# Fitting a helical minibinder to a chalcone isomerase domain

Let's begin with a phenylalanine. It sits in a loop, right beside a tyrosine, on our target, a chalcone isomerase domain-containing protein from Gammaproteobacteria. Every structure and binding effect we discuss is computed, with nothing measured.

Here is the target: MAGIPVPTSARPVPDGPVLPLNGVGVRHKYFLRIYVAALYLPRPADSLNGVLSQPGPKRIWMHFLYYRVSRSQLVGGWLEGFRANLGSTEFQALSARITAFNAMFETLHRGDAVLLDYVPGIGTRVTVRGRERGVIPGADFYRALLRIWLGDHPADGGLKRALLAGHPPGPQ

And here is our 71-residue starting binder: NEAIEEALEEIEEILRQFAEGLASLIRQYREARENNDGESDDDIRRKYLRIFFGMLSLLFSTIAQVLRDAQ

This is the structural model for those sequences.
Amino acid sequence: MAGIPVPTSARPVPDGPVLPLNGVGVRHKYFLRIYVAALYLPRPADSLNGVLSQPGPKRIWMHFLYYRVSRSQLVGGWLEGFRANLGSTEFQALSARITAFNAMFETLHRGDAVLLDYVPGIGTRVTVRGRERGVIPGADFYRALLRIWLGDHPADGGLKRALLAGHPPGPQ
Amino acid sequence: NEAIEEALEEIEEILRQFAEGLASLIRQYREARENNDGESDDDIRRKYLRIFFGMLSLLFSTIAQVLRDAQ
């Protein structure tokens, strides 16, 4: 995918299940390639509701393609995604956790990776450039996070379709 | 020196990506005008101009950063 090897499976919880790749695509902004994203789920899903109905672990894997994405650009992107997909009441209810989430990011460069893992019973585990930055509690936060890519106002419509393919792409 | 040569190669790659992006922007603008799905011509034009200026801003800030990194 965009010259990047994409893992065909993931194991977000060390003693948990191996998750197959559900889909993979490229996030564009201003028609420029920003990152590769991949979604890993216990069972295939082709809709947001299909993803949300699975209680097990999940992973969003991000691999940056653009030369440099500053911390402020990342935080702005997170906020834009949350505001586009959450009502004001829901956004306010998550605001402290959104602030904590934003604080986990730093300036990223081409080749840097981010893992956004749902850990059942615990919450969202965030790993940036191979370093675990923390955990945001609550399944409700991870559901809101997924809507950035899979909601009604996704960051990139082509990426949403690719992530919801329900199977790995053909041979690359 | 090697730092400058690496910066020039990076700027070339950024410019190739920009050219691809601009071509895609132009194609989508033309398609939006032809389909005319309830949006006014002014609304379509303003939308695509906003995207274009976003591209330019990101391009120039990136080139500047590449050059700063090479110093």
């Amino acid at each position: 995918m965009a010259g990047i090897p994409v893992p065909t499976s993931a194991r977000p919880v060390p003693d948990g299940p191996v998750l197959p790749l559900n889909g993979v695509g490229v996030r564009h902004k201003y028609f420029l390639r920003i990152y590769v994203a991949a979604l890993y789920l216990p069972r295939p899903a082709d809709s947001l509701n299909g993803v949300l109905s699975q209680p097990g672990p999940k992973r969003i894997w991000m691999h940056f393609l653009y030369y440099r994405v500053s911390r402020s650009q990342l935080v702005g992107g997170w906020l834009e995604g949350f505001r586009a997909n959450l009502g004001s009441t829901e956004f306010q209810a998550l605001s402290a956790r959104i602030t904590a989430f934003n604080a986990m990011f730093e300036t990223l460069h081409r080749g840097d990776a981010v893992l956004l893992d749902y850990v059942p019973g615990i919450g969202t585990r965030v790993t940036v450039r191979g370093r675990e930055r923390g955990v945001i509690p609550g399944a409700d936060f991870y559901r809101a996070l997924l809507r950035i890519w899979l909601g009604d106002h996704p960051a990139d419509g082509g990426l949403k379709r690719a992530l919801l393919a329900g199977h790995p792409p053909g041979p690359q | 020196n090697e730092a400058i040569e690496e910066a020039l190669e990076e700027i070339e790659e950024i410019l190739r990506q920009f050219a691809e992006g601009l071509a895609s922007l132009i194609r989508q603008y033309r398609e939006a005008r032809e389909n005319n799905d309830g949006e006014s011509d002014d609304d379509i034009r303003r939308k695509y101009l906003r995207i274009f200026f976003g591209m330019l801003s990101l391009l120039f800030s990136t080139i500047a950063q590449v050059l700063r990194d090479a110093q």

That phenylalanine is the target's Phe31, flanked by Tyr30 and Leu32. A second target loop presents Tyr66, Tyr67 and Arg68, and the binder lays two helices across both loops. We compare each design with the baseline, the best binder so far.

## G21A

Gly21, in binder helix 1, only grazes the target's Phe31. The computed result for G21A is tighter binding. Alanine packs against the target's Phe31 and Leu32, so its methyl group probably fills a small hydrophobic gap, and it also suits a helix better than glycine. This becomes our baseline.

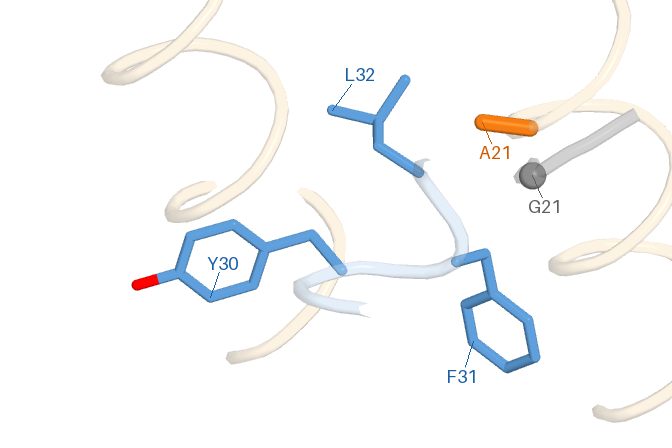
G21A near the target's Tyr30, Phe31 and Leu32, with the old side chain gray, the new one orange and target residues blue. The close-ups each come from a single predicted structure, whose polar contacts are dashed; a bond that most other predictions lack is treated as absent in the text.

## Q17S/G54I

The binder's Gln17 brushes the target's Leu32, Leu65 and Tyr66, while Gly54, in helix 2, brushes Tyr30. This variant is thought to be less able to bind. The pose shifts: Ser17 meets the target's Phe31 and Ile54 packs on Tyr30, but binder Ala21 and Ser24 lose contacts. We can't separate the two mutations, and we keep neither.

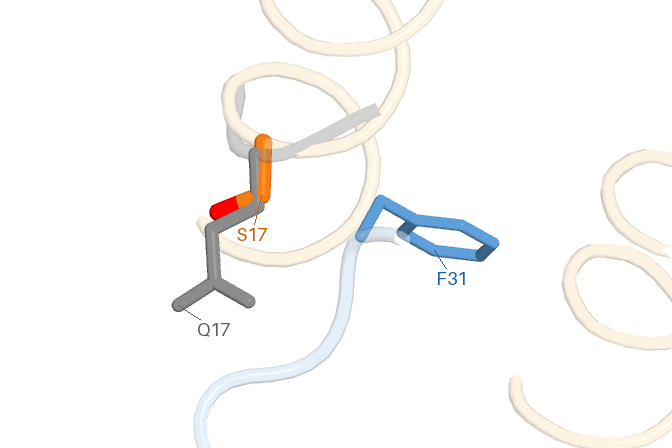
Q17S near the target's Phe31, with the old binder laid onto the new pose.

## L25R

Next we alter binder Leu25, which rests on the target's Phe31, to arginine. The predicted grip loosens. Arg25 finds no stable partner and the binder shifts, suggesting that a charged side chain is a poor substitute for leucine against this ring. Leucine stays.

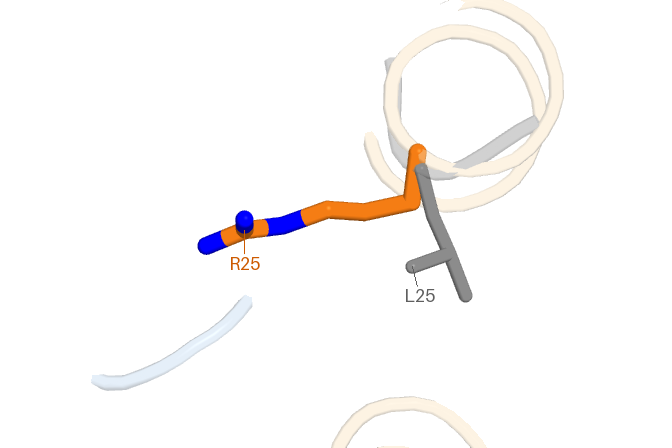
L25R, with the old binder laid onto the new pose and no target residue near enough to draw.

## T62D

Thr62, in binder helix 2, hydrogen-bonds to the target's Tyr66 and packs against Tyr66 and Tyr67. The expected effect of T62D on affinity is detrimental. Aspartate keeps the hydrogen bond but loses the packing, and a charge beside these rings may be costly to shield from water. We keep threonine.

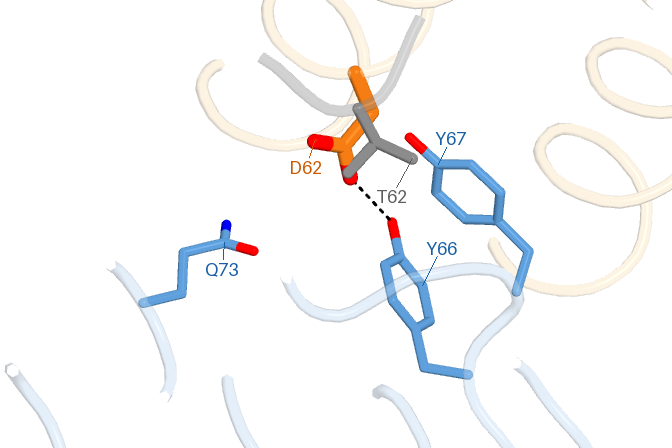
T62D near the target's Tyr66, Tyr67 and Gln73.

## Q17W/G54L

We return to binder Gln17, lightly touching the target's Leu32, Leu65 and Tyr66, and Gly54, lightly touching Tyr30. For this pair, the computation gives much weaker binding. No reliable pose emerges, so contacts can't explain it. Tryptophan may be too bulky, but leucine could also contribute. We drop both.

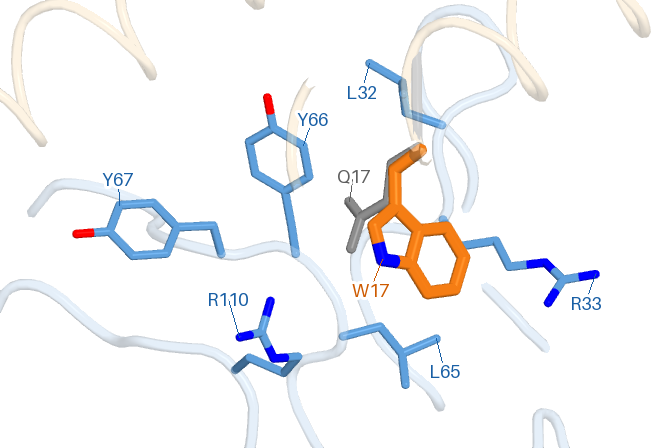
Q17W laid onto the earlier pose, near target residues including Leu32, Tyr66 and Tyr67.

## F18H/L58I

The binder's Phe18 scarcely reaches the target's Leu32, while Leu58 packs against Leu32 and Tyr66. This variant is predicted to be far better able to bind.

His18 packs on both of those target residues and hydrogen-bonds to Tyr66, as binder Thr62 gives up its bond there. Ile58 extends its packing to the target's Lys29 and Tyr30, and the salt bridge to target Arg110 passes from binder Glu10 to Glu13. A ring that can also hydrogen-bond plausibly suits a tyrosine neighbor, though either mutation could drive the gain. Both enter the baseline.

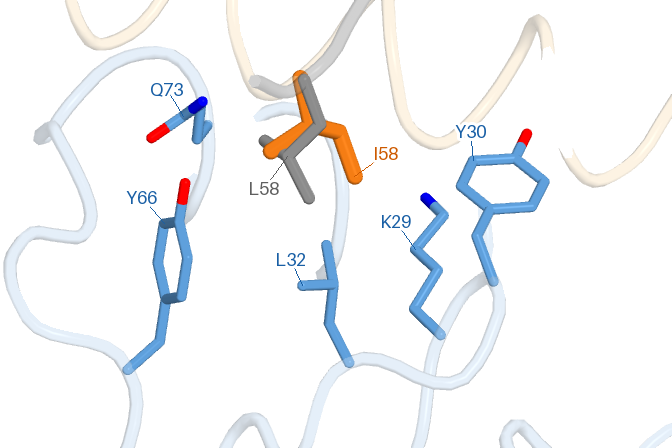
L58I near the target's Lys29, Tyr30, Leu32, Tyr66 and Gln73.

## G54I

Now we change only binder Gly54, still just skimming the target's Tyr30. The modelled grip stays about as it was. Isoleucine packs on Tyr30, but binder Gln17 loses a hydrogen bond and the Arg110 salt bridge returns to binder Glu10, so gains and losses may cancel. That casts some suspicion on serine in Q17S/G54I, although the baseline differed then. Glycine stays.

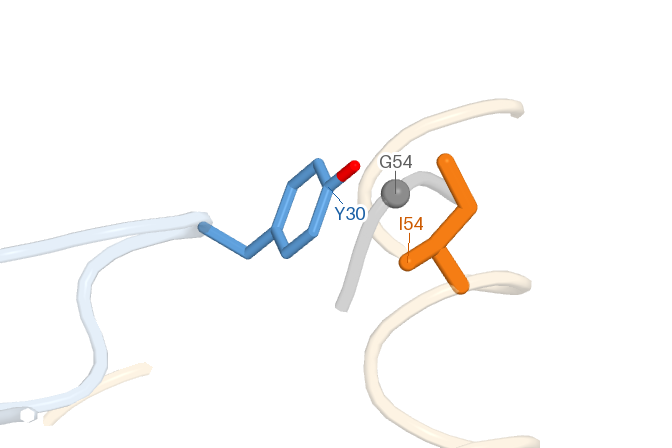
G54I beside the target's Tyr30.

## H18F/T62A

Binder His18 engages the target's Leu32 and Tyr66; Thr62 now packs on the target's Arg68 and hydrogen-bonds to Gln73. The predicted effect on affinity is unfavorable. The pose shifts, Phe18 moves to the target's Phe31, and Ala62 makes only glancing contact. Neither new side chain can hydrogen-bond, a likely reason, though we can't divide the blame. The baseline stands.

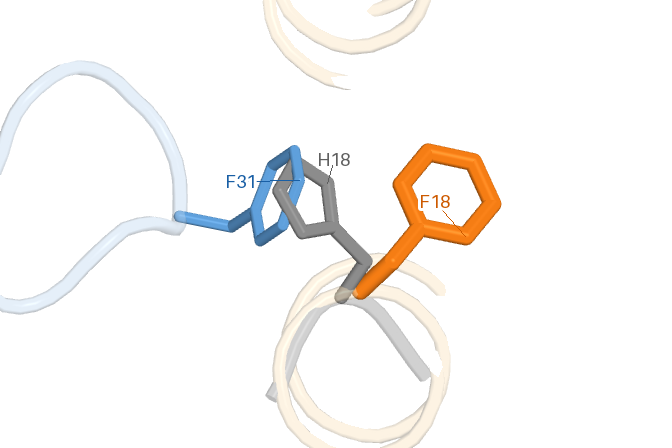
H18F near the target's Phe31, with the old binder laid onto the new pose.

## Q28H/M55L

The binder's Gln28 lies against the target's Phe31, and Met55 against Tyr30. Computed binding for this pair is tighter. His28 stays on Phe31, Leu55 reaches both Tyr30 and Leu32, and binder Ser61 gains a hydrogen bond to target Gln73. Branched leucine may fit this hydrophobic loop more snugly, or histidine may pair better with the ring. We carry both forward.

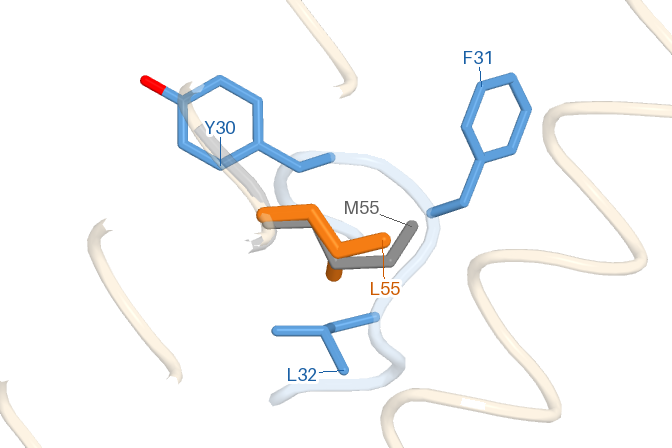
M55L near the target's Tyr30, Phe31 and Leu32.

## H18R

What about arginine for binder His18, which packs on the target's Leu32 and bonds to Tyr66? This variant is thought to be far less able to bind. With no dependable pose, we can only infer that a long, charged side chain fits badly in this largely hydrophobic spot. Histidine stays.

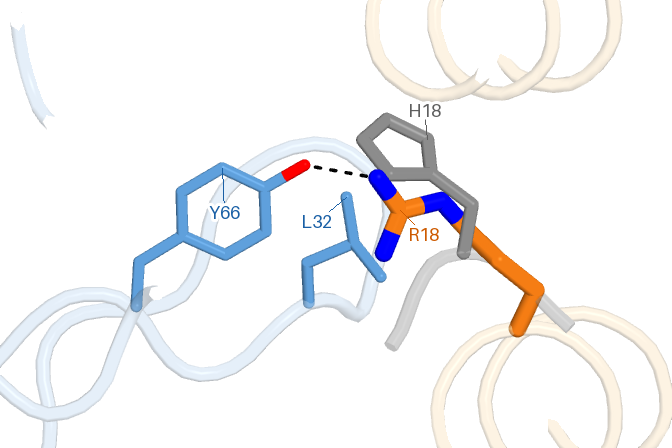
H18R near the target's Leu32 and Tyr66.

## H18I

We swap the same histidine, partner of the target's Leu32 and Tyr66, for isoleucine. The grip is predicted to loosen. Ile18 retains Leu32 but loses Tyr66, and binder Ser61 and Thr62 both release target Gln73. Because this is a single mutation, it suggests that hydrophobic packing alone can't replace histidine, which we keep.

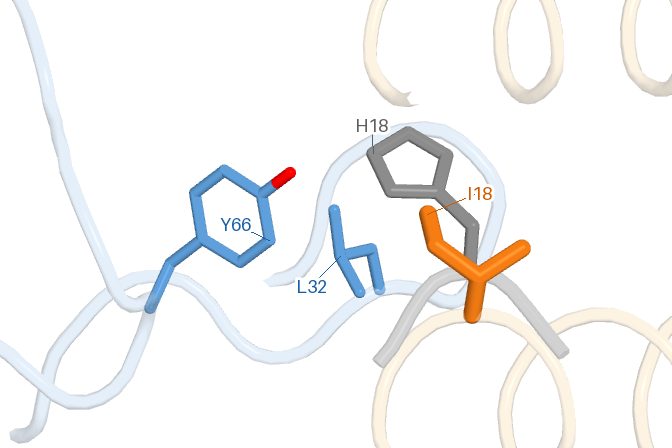
H18I near the target's Leu32 and Tyr66.

## Q65E

Binder Gln65, late in helix 2, hydrogen-bonds to the target's Ser70. Essentially no effect on affinity is expected from Q65E. Glutamate makes the same bond, so the added charge seems to matter little. The baseline is unchanged.

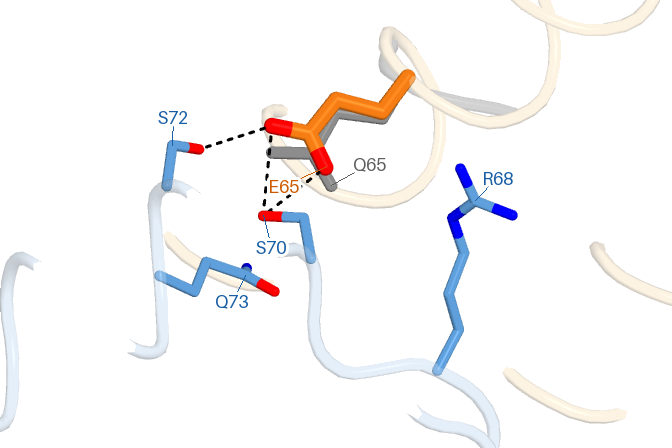
Q65E near the target's Arg68, Ser70, Ser72 and Gln73.

## H18F/S24D

Here we replace binder His18, on the target's Leu32 and Tyr66, along with Ser24, on Phe31. The calculation gives weaker binding. Asp24 still touches Phe31, while Phe18 hardly reaches Leu32 and loses Tyr66. That fits a need for histidine's hydrogen bond, although aspartate's charge could also hurt. We take neither.

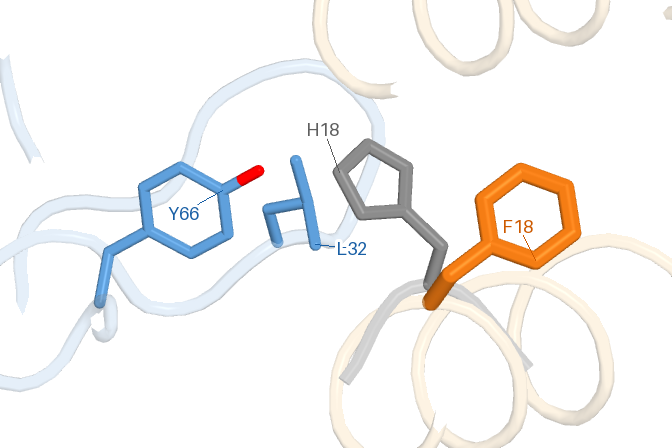
H18F near the target's Leu32 and Tyr66.

## Q17D

By now binder Gln17 hydrogen-bonds to the target backbone at Leu65 and Tyr67 and packs on Tyr66 and Tyr67. The Q17D variant is predicted to be about as able to bind. Aspartate keeps the Tyr67 bond and loses the Leu65 bond, while forming a salt bridge with target Arg110 that perhaps compensates. We stay with glutamine.

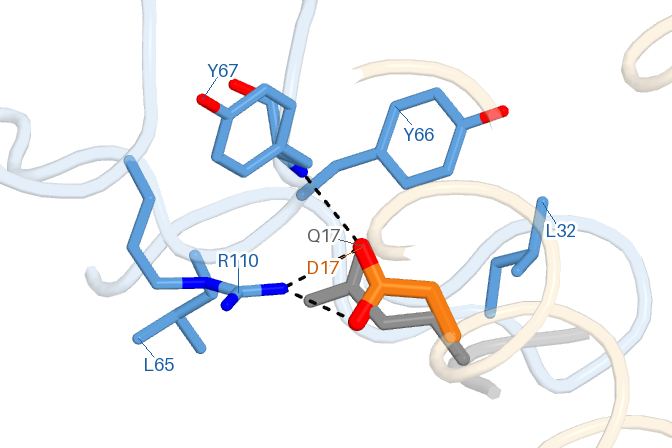
Q17D near the target's Leu32, Leu65, Tyr66, Tyr67 and Arg110.

## E13F

Binder Glu13 packs on the target's Tyr67 and Arg110 and forms a salt bridge with the latter. With phenylalanine there, the modelled grip is roughly unchanged. The ring packs on both residues, apparently making up for the lost charge pair. Glutamate stays.

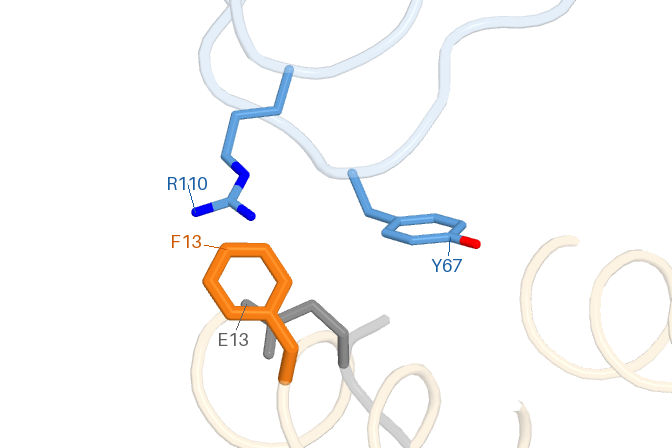
E13F near the target's Tyr67 and Arg110.

## I14F/T62V

Binder Ile14 touches the target's Tyr67, while Thr62 packs on Tyr66 and Arg68 and bonds to Gln73. Little or no effect on affinity is expected from this pair. Phe14 spreads across the target's Tyr66, Tyr67 and Arg68, whereas Val62 makes only faint contact and cannot hydrogen-bond. One may offset the other, and we adopt neither.

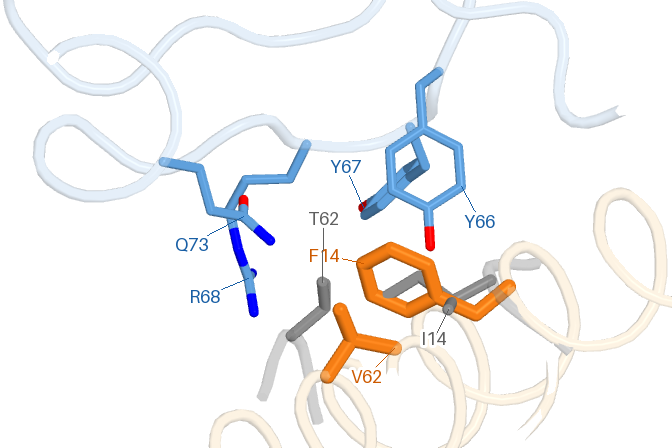
I14F/T62V near the target's Tyr66, Tyr67, Arg68 and Gln73.

## What this target wants

Our best design carries F18H/G21A/Q28H/M55L/L58I. It has a confidently modelled interface and is predicted to bind far better than the starting binder.

Here is its sequence: NEAIEEALEEIEEILRQHAEALASLIRHYREARENNDGESDDDIRRKYLRIFFGLLSILFSTIAQVLRDAQ

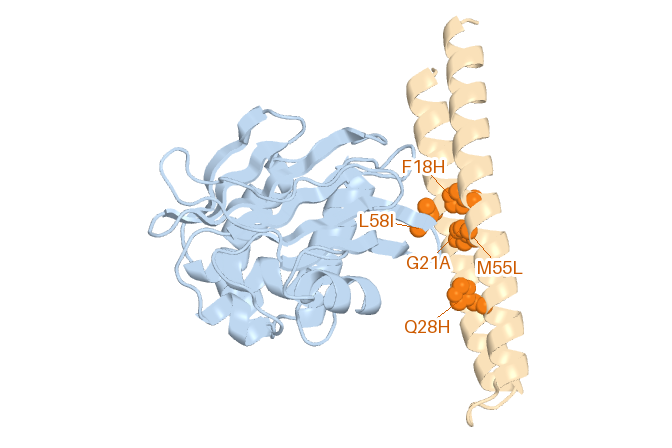
The final complex, with the target pale blue, the binder pale orange and side chains that differ from the start as orange spheres.

Against the target's Tyr30, Phe31 and Leu32, the predictions favor close, mostly nonpolar packing: alanine at binder position 21 and leucine at 25, supported by Ile51. Binder His28, Leu55 and Ile58 belong to this surface too, though each arrives in a pair and its own contribution is uncertain.

At the target's Tyr66 and Tyr67, the predictions favor side chains that both pack and hydrogen-bond. Histidine at binder position 18 is the clearest preference, and glutamine or aspartate serves at 17. Threonine suits binder position 62, reaching target Gln73, though valine is tolerated alongside Phe14. Binder positions 13, 54 and 65 accept the substitutions tried singly without a predicted gain.

The predictions argue against arginine at binder positions 18 and 25, aspartate at 62, purely hydrophobic replacements for His18, and bulky residues at 17 and 54 together. Overall, they favor a snug fit around the target's aromatic rings, with charges placed where they can reach partners such as Arg68 and Arg110.